# Side-chain swaps in a minibinder against a DUF86 domain-containing protein

The target was a DUF86 domain-containing protein.

Target sequence: MSKRDYRDSLLDIWREIKHIEQFSASVDYEELIEDEKTLYAIVRCFEVIGEAAKNIPEEIKEKYCQIPWKDMAGMRDKLIHEYFGVDHEILWETIKQQIPRLKMAYLKLLEDYKLKEFSI

Starting binder sequence: MEEAFRILSEIEATAERFVDALSRLKREARQKGDESSYRLLRAAATAMRQLEFALEDTRALLEILASR

Computed backbone of the complex, before any changes:
Amino acid sequence: MSKRDYRDSLLDIWREIKHIEQFSASVDYEELIEDEKTLYAIVRCFEVIGEAAKNIPEEIKEKYCQIPWKDMAGMRDKLIHEYFGVDHEILWETIKQQIPRLKMAYLKLLEDYKLKEFSI
Amino acid sequence: MEEAFRILSEIEATAERFVDALSRLKREARQKGDESSYRLLRAAATAMRQLEFALEDTRALLEILASR
Repeated sequence: MSKRDYRDSLLDIWREIKHIEQFSASVDYEELIEDEKTLYAIVRCFEVIGEAAKNIPEEIKEKYCQIPWKDMAGMRDKLIHEYFGVDHEILWETIKQQIPRLKMAYLKLLEDYKLKEFSI
Repeated sequence: MEEAFRILSEIEATAERFVDALSRLKREARQKGDESSYRLLRAAATAMRQLEFALEDTRALLEILASR
């Protein structure tokens, strides 16, 4: 894979992490489960993250193994039940517990590849 | 560098408590049907969530610096 192709995917992951933060900042759990628009916007962010993660070269995934690449690729299936729709509890736990950890680990990768301007 | 991390930890803990307090007030206003208070408290809680995100970014950047 060319550097340019996977670098776009690296930036897509970051962009969607920031979108999840923005969308979730305005709701608590009870508000989220009542707000289908915000709910599906966040689920879409996870879908983009998962697809982008599939484009990342294995050598990068090995170098940054503390980033949960495999879980990212499978996140949509974990969040969406065939019969019940979005699993609200797993979604909320992922937003509150896993996204901050992912963001912190991911910032090291962005710095190493010179992909972030250090603006928030 | 250790002082910066100590101060950051104090700020993070205080911000978390404040966000929790705002969230409780917001839920109380919603339960009472006080829409004007609910809207203001939701805006305040949202602003404080943005602060928490900035603190996370700051911690990650300082950890990168410390690893050099």

All structures and binding outcomes described here were predicted by computation rather than measured.

## Trial 1

Swapping Leu61 to Met, in the binder's second helix, was predicted to be neutral. Leucine had rested against the target's Phe118, and methionine did the same. Both are hydrophobic and similar in size, which probably let one stand in for the other. The starting design remained the parent sequence, the best design so far and the basis for the next trial.

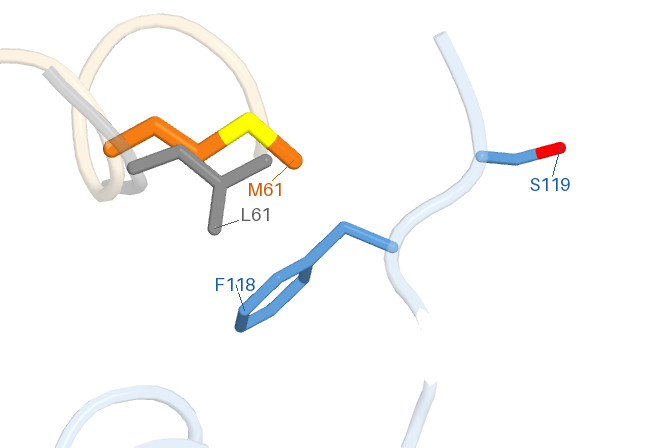
Binder Leu61 to Met near target Phe118 and Ser119, with the old side chain in gray, the new one in orange and target residues in blue. Throughout, dashed lines are the polar contacts of just the one model drawn; the discussion ignores those that don't recur across predictions.

## Trial 2

Phe53 to Val and Asp57 to Asn, both in binder helix 2, were together computed to be strongly unfavorable. Phe53 had packed against target Glu21 and Ala25, while Asp57 had formed salt bridges with target Lys18 and Lys103. The variant could not be placed confidently on the target. Valine offers less surface than phenylalanine and asparagine lacks aspartate's charge, so either swap could have been responsible.

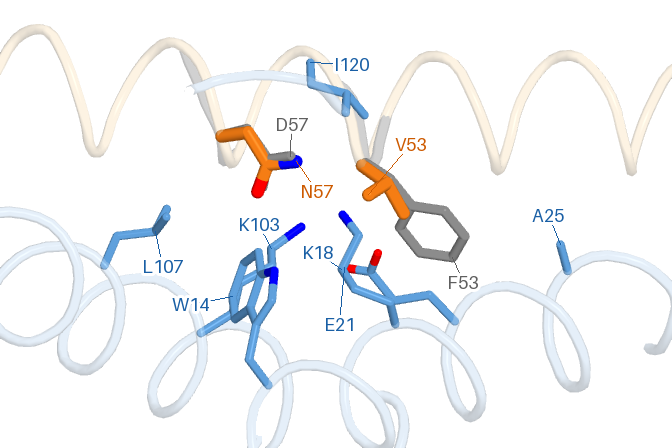
Binder Phe53 to Val and Asp57 to Asn, laid onto the parent's pose near target Lys18, Glu21, Ala25 and Lys103.

## Trial 3

The helix 2 swaps Arg49 to Ala and Leu61 to Val were expected to hurt binding. Binder Arg49 had lain against target Ala25, despite the nearby positive charge of target Lys96, and Leu61 had touched target Phe118. No reliable pose emerged for the variant. Both side chains became shorter, so lost packing may have outweighed any relief from charge repulsion.

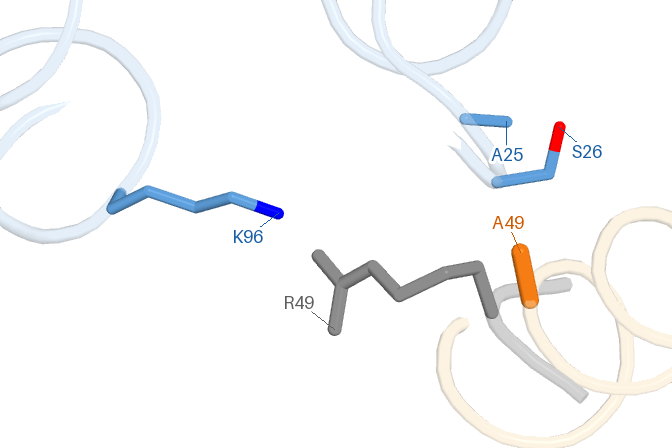
Binder Arg49 to Ala beside target Ala25, Ser26 and Lys96.

## Trial 4

Changing Arg42 to Tyr and Ala60 to Thr in binder helix 2 was predicted to be highly deleterious. Arg42 had hydrogen-bonded to the backbone of target Ser26, in a loop, and Ala60 had sat against target Met104 and Leu107, on a helix. The variant's placement was uncertain. Tyrosine may have fitted the loop poorly, or the branched threonine may have crowded the helix.

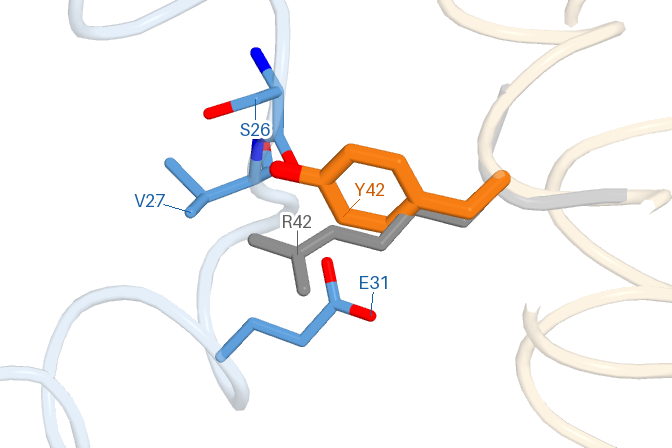
Binder Arg42 to Tyr, overlaid on the parent's pose with target Ser26, Val27 and Glu31.

## Trial 5

Lys26 to Arg in binder helix 1, combined with Leu61 to Phe in helix 2, was computed to be very unfavorable. Lys26 had made salt bridges with target Asp28 and Glu31, and Leu61 had met target Phe118. The swaps preserved positive charge and hydrophobicity respectively, yet gave no trustworthy complex. Added bulk was a possible cause, though the contacts did not settle it.

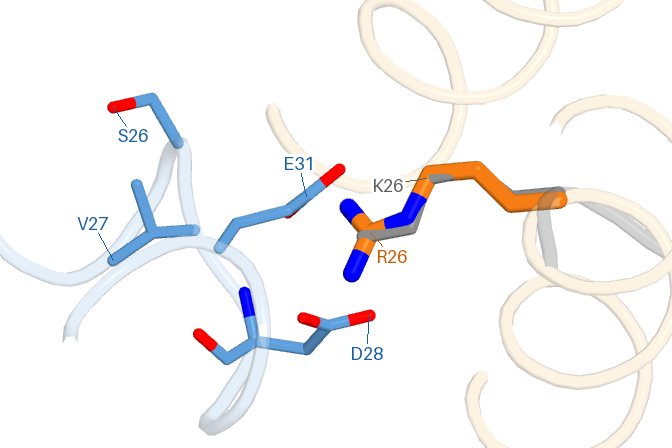
Binder Lys26 to Arg, superimposed on the parent's pose near target Asp28 and Glu31.

## Trial 6

With Arg42 to Lys and Phe53 to Asn, the changes to binder helix 2 were expected to hurt badly. Arg42 had bonded to the backbone of target Ser26, and Phe53 had covered target Glu21 and Ala25. The new contacts could not be assigned with confidence. Replacing an aromatic ring with a small polar amide was the more drastic change chemically, but this trial did not separate the two.

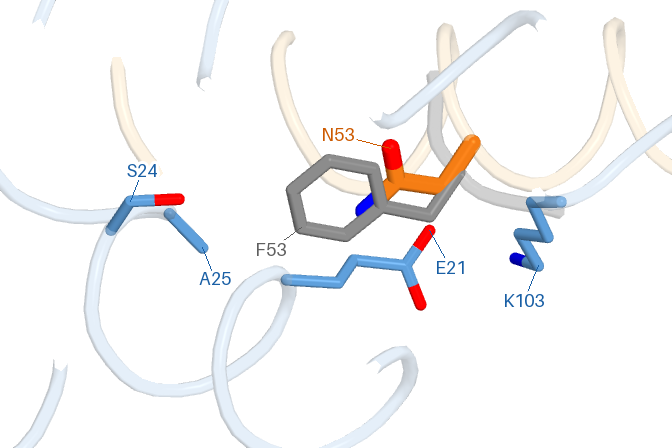
Binder Phe53 to Asn with target Glu21, Ser24, Ala25 and Lys103.

## Trial 7

Pairing Arg42 to Lys with Leu61 to Lys was predicted to be neutral. Binder Lys42 kept the hydrogen bond to the backbone of target Ser26 and added a salt bridge with target Glu31. Binder Lys61 gave up the contact with target Phe118 and found no steady partner. Either both changes mattered little or a gain offset a loss. The parent sequence was still the starting design.

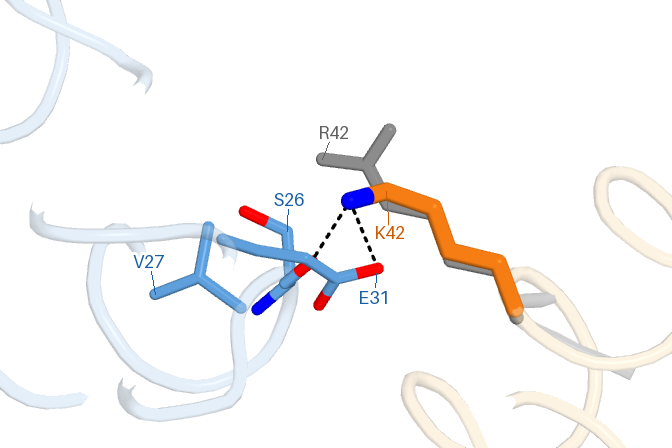
Binder Arg42 to Lys beside target Ser26, Val27 and Glu31.

## Trial 8

Ala45 to Tyr, in binder helix 2, was predicted to be beneficial. Alanine had made no lasting contact with the target. Tyrosine lay along the target loop at Ser26, Val27 and Asp28 and hydrogen-bonded to the Val27 backbone. Binder Ser23 also gained a hydrogen bond to target Asp28.

A broad ring tipped with a hydroxyl can both cover a loop and bond to its exposed backbone, which likely explained the gain. This variant became the parent sequence.

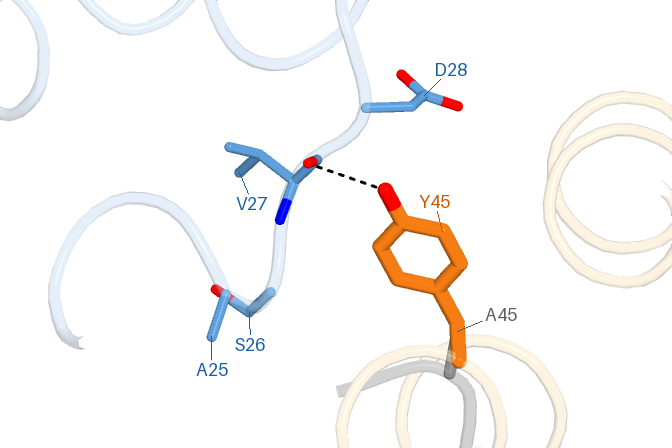
Binder Ala45 to Tyr with target Ala25, Ser26, Val27 and Asp28.

## Trial 9

Arg30 to Ile in binder helix 1, together with Arg42 to Lys, was computed to make little difference. Isoleucine lost arginine's salt bridge with target Glu34, and binder Leu61 lost its contact with target Phe118. Lys42 again held the backbone of target Ser26 and paired with target Glu31. One salt bridge may have compensated for the other. Neither swap was carried forward.

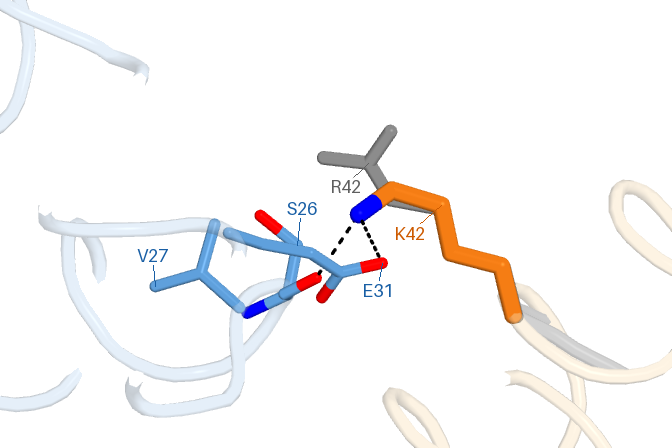
Binder Arg42 to Lys near the target loop residues Ser26 and Val27, along with target Glu31.

## Trial 10

Changing the binder's Tyr45 to Leu was expected to hurt severely. Tyrosine had spanned target Ser26 through Asp28 and bonded to the Val27 backbone, whereas the leucine variant had no dependable pose. Leucine has neither a flat ring nor a hydroxyl, suggesting that hydrophobic bulk alone did not suit this largely polar loop.

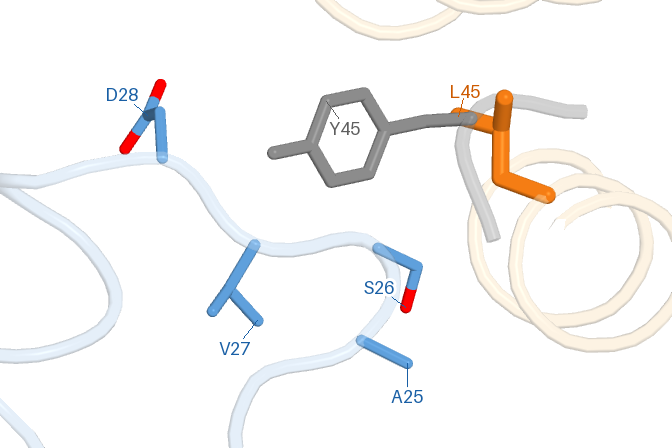
Binder Tyr45 to Leu alongside target Ala25 through Asp28.

## Trial 11

Arg42 to Lys and Ala60 to Gly, both in binder helix 2, were computed to be favorable. Lys42 retained the backbone hydrogen bond to target Ser26, packed against that residue and added the salt bridge with target Glu31. Gly60 only grazed target Met104 and Leu107, where alanine had packed.

The lysine's extra contacts may have helped, or removing a methyl group may have let the helices settle together, although glycine usually costs helix stability. Neither swap was tested alone, so neither could take the credit. Both entered the parent sequence, joining Tyr45.

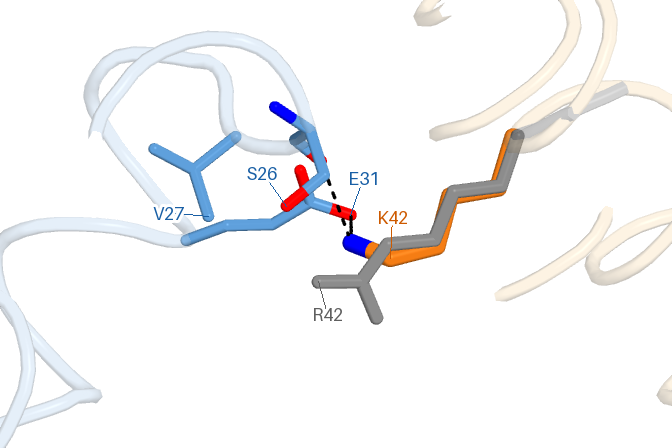
Binder Arg42 to Lys, shown with target Ser26, Val27 and Glu31.

## Trial 12

On its own, Phe53 to Leu was predicted to be strongly deleterious. Binder Leu53 kept the packing against target Glu21 and a backbone hydrogen bond with target Lys103, but no longer packed against target Ala25. A new hydrogen bond between binder Gln50 and target Gln22 did not make up the difference. Target Glu21 and Ala25 lie one helical turn apart, and the aromatic ring was probably better shaped to cover both.

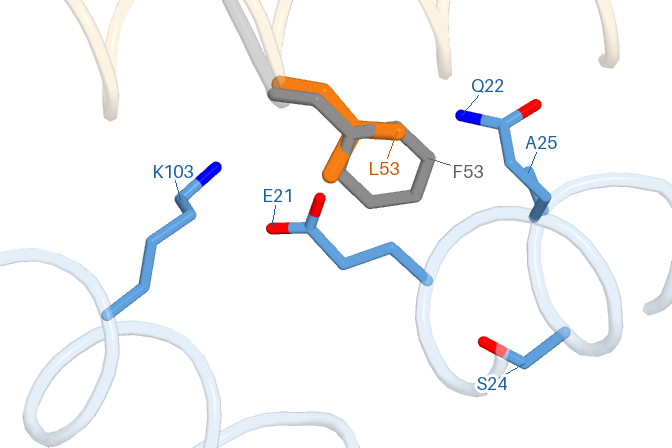
Binder Phe53 to Leu near target Glu21, Gln22, Ala25 and Lys103.

## Trial 13

The single swap Arg49 to Tyr in binder helix 2 was computed to be highly unfavorable. Arginine had leaned on target Ala25 close to target Lys96, and with tyrosine the binder could not be positioned reliably. Removing an apparent charge conflict was thus no guarantee of improvement. Arginine's long, flexible chain may have packed in a way that a rigid ring could not.

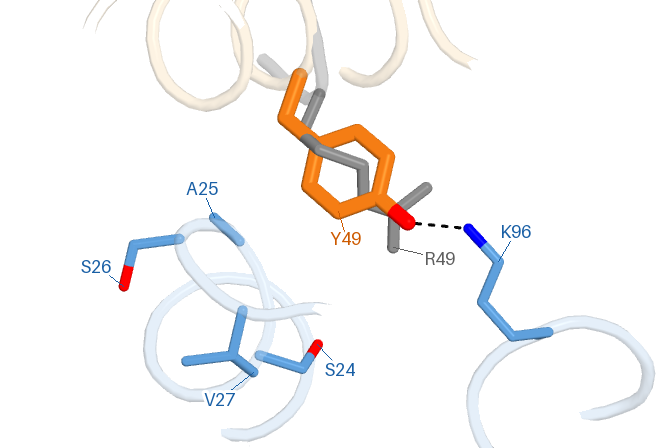
Binder Arg49 to Tyr with target Ser24 through Val27 and Lys96.

## Trial 14

Together, Arg49 to Pro and Glu56 to Gly were expected to hurt greatly. Binder Arg49 had touched target Ala25. Binder Glu56, although near the like-charged target Glu21, had packed against target Pro100 and Lys103 and formed a salt bridge with the latter. No convincing complex was obtained. Besides removing those side chains, the swaps put two poor helix formers into helix 2 and may have distorted it.

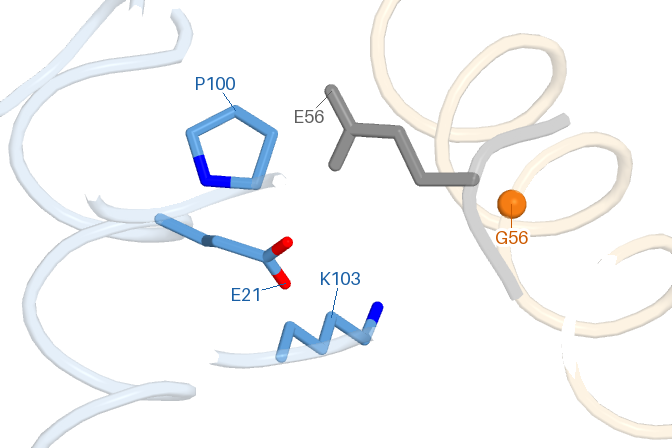
Binder Glu56 to Gly beside target Glu21, Pro100 and Lys103.

## Trial 15

Lys26 to Met in binder helix 1 and Thr46 to Ile in helix 2 were predicted to be severely deleterious. Methionine merely brushed target Asp28 and Glu31, with which lysine had formed salt bridges. Ile46 kept threonine's contact with target Ser26 but lost target Ala25.

The effects spread to neighbors. Binder Arg30 left target Glu34 for Asp28 and Glu31, as though filling in for the lysine, while binder Tyr45 and Arg49 lost their packing on target Ser26 and Ala25, respectively. The missing charge, the larger isoleucine or both could have driven this rearrangement.

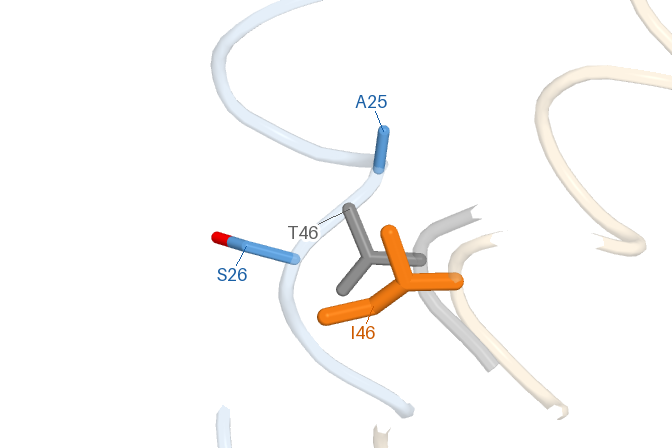
Binder Thr46 to Ile next to target Ala25 and Ser26.

## Trial 16

Ser23 to Thr in binder helix 1, with Glu63 to Met in helix 2, was expected to help. Thr23 packed against target Asp28, replacing serine's hydrogen bond. Met63 lightly touched target Met104, whereas glutamate had had no steady partner. Binder Arg27 also gained a salt bridge with target Glu30.

A closer fit at the acidic patch and a less polar neighbor for target Met104 were both plausible contributions, and they could not be separated. Both swaps were carried into the parent sequence.

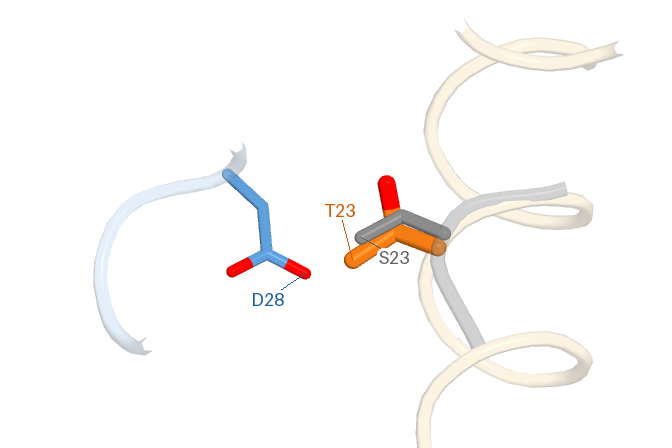
Binder Ser23 to Thr beside target Asp28.

## Trial 17

The combination of Lys42 to Ile and Tyr45 to Arg in binder helix 2 was computed to be very unfavorable. Ile42 scarcely reached target Ser26 and lost both the backbone hydrogen bond there and the salt bridge with target Glu31. Arg45 still bonded to the backbone of target Val27 but lacked tyrosine's packing along the loop. Binder Arg27 also stopped packing against target Glu30. The surviving hydrogen bond was apparently too little to offset these losses.

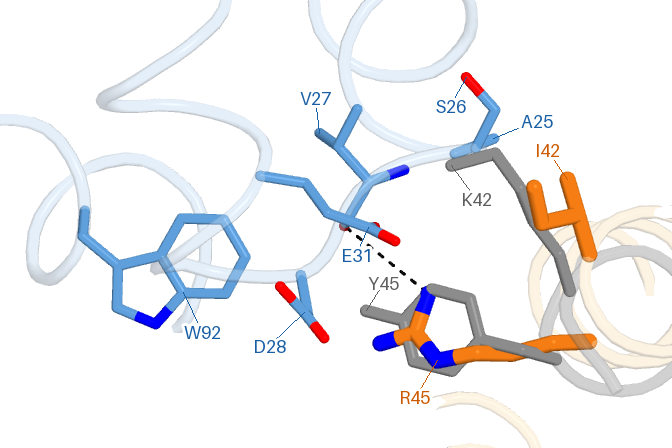
Binder Lys42 to Ile and Tyr45 to Arg with target Ser26, Val27, Asp28, Glu31 and Trp92.

## Trial 18

Arg30 to Glu in binder helix 1 and Phe53 to Arg in helix 2 were predicted to be strongly deleterious. Arg30 had paired with target Glu34, and Phe53 had lain across target Glu21 and Ala25. The variant's binding mode was left unresolved. Glutamate could have been repelled by target Glu34, and arginine may have been a poor substitute for the ring. Neither swap was kept.

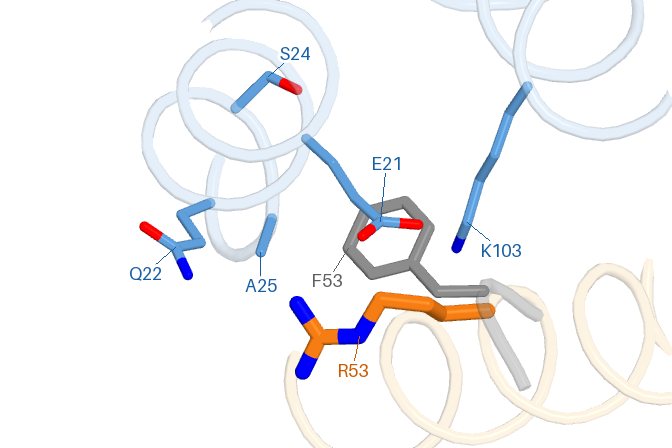
Binder Phe53 to Arg near target Glu21, Gln22, Ala25 and Lys103.

## The best design and what the predictions favored

The best design came from trial 16 and carried Ser23 to Thr, Arg42 to Lys, Ala45 to Tyr, Ala60 to Gly and Glu63 to Met. It was computed to be far more favorable than the starting design, and its interface was predicted with confidence.

Final binder sequence: MEEAFRILSEIEATAERFVDALTRLKREARQKGDESSYRLLKAAYTAMRQLEFALEDTRGLLMILASR

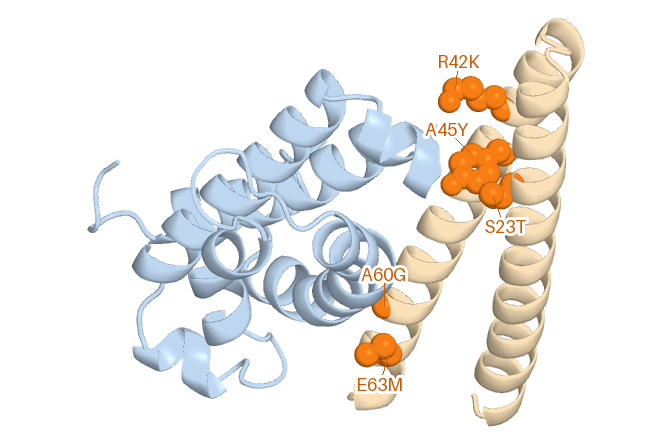
The whole final complex, with the target in pale blue, the binder in pale orange and the side chains that differ from the start as orange spheres.

The predictions favored two aromatic anchors on binder helix 2, each supported by single swaps. Tyr45 covered the target loop from Ser26 to Asp28 and bonded to its backbone, while Phe53 spanned target Glu21 and Ala25. Between them, binder Thr46 and Arg49 packed against target Ala25, and every variant that replaced either fared worse.

Around these anchors, the favored design matched the target's charges. Binder Lys26, Arg27, Arg30 and Lys42 faced the acidic target residues Asp28, Glu30, Glu31 and Glu34, while binder Glu56 and Asp57 paired with target Lys103. It also had threonine at binder position 23, glycine at 60 and methionine at 63. Where these positions were tested, the evidence came from paired swaps and was less certain. Binder position 61 tolerated methionine and, alongside Lys42, lysine, and position 30 tolerated isoleucine in the same company.

The predictions argued most directly against leucine at either anchor and tyrosine at binder position 49. With the caution due to paired swaps, they also disfavored removing the binder's charges at 26, 42, 56 or 57, reversing the charge at 30, enlarging the side chain at 46 or 60, and placing proline within helix 2.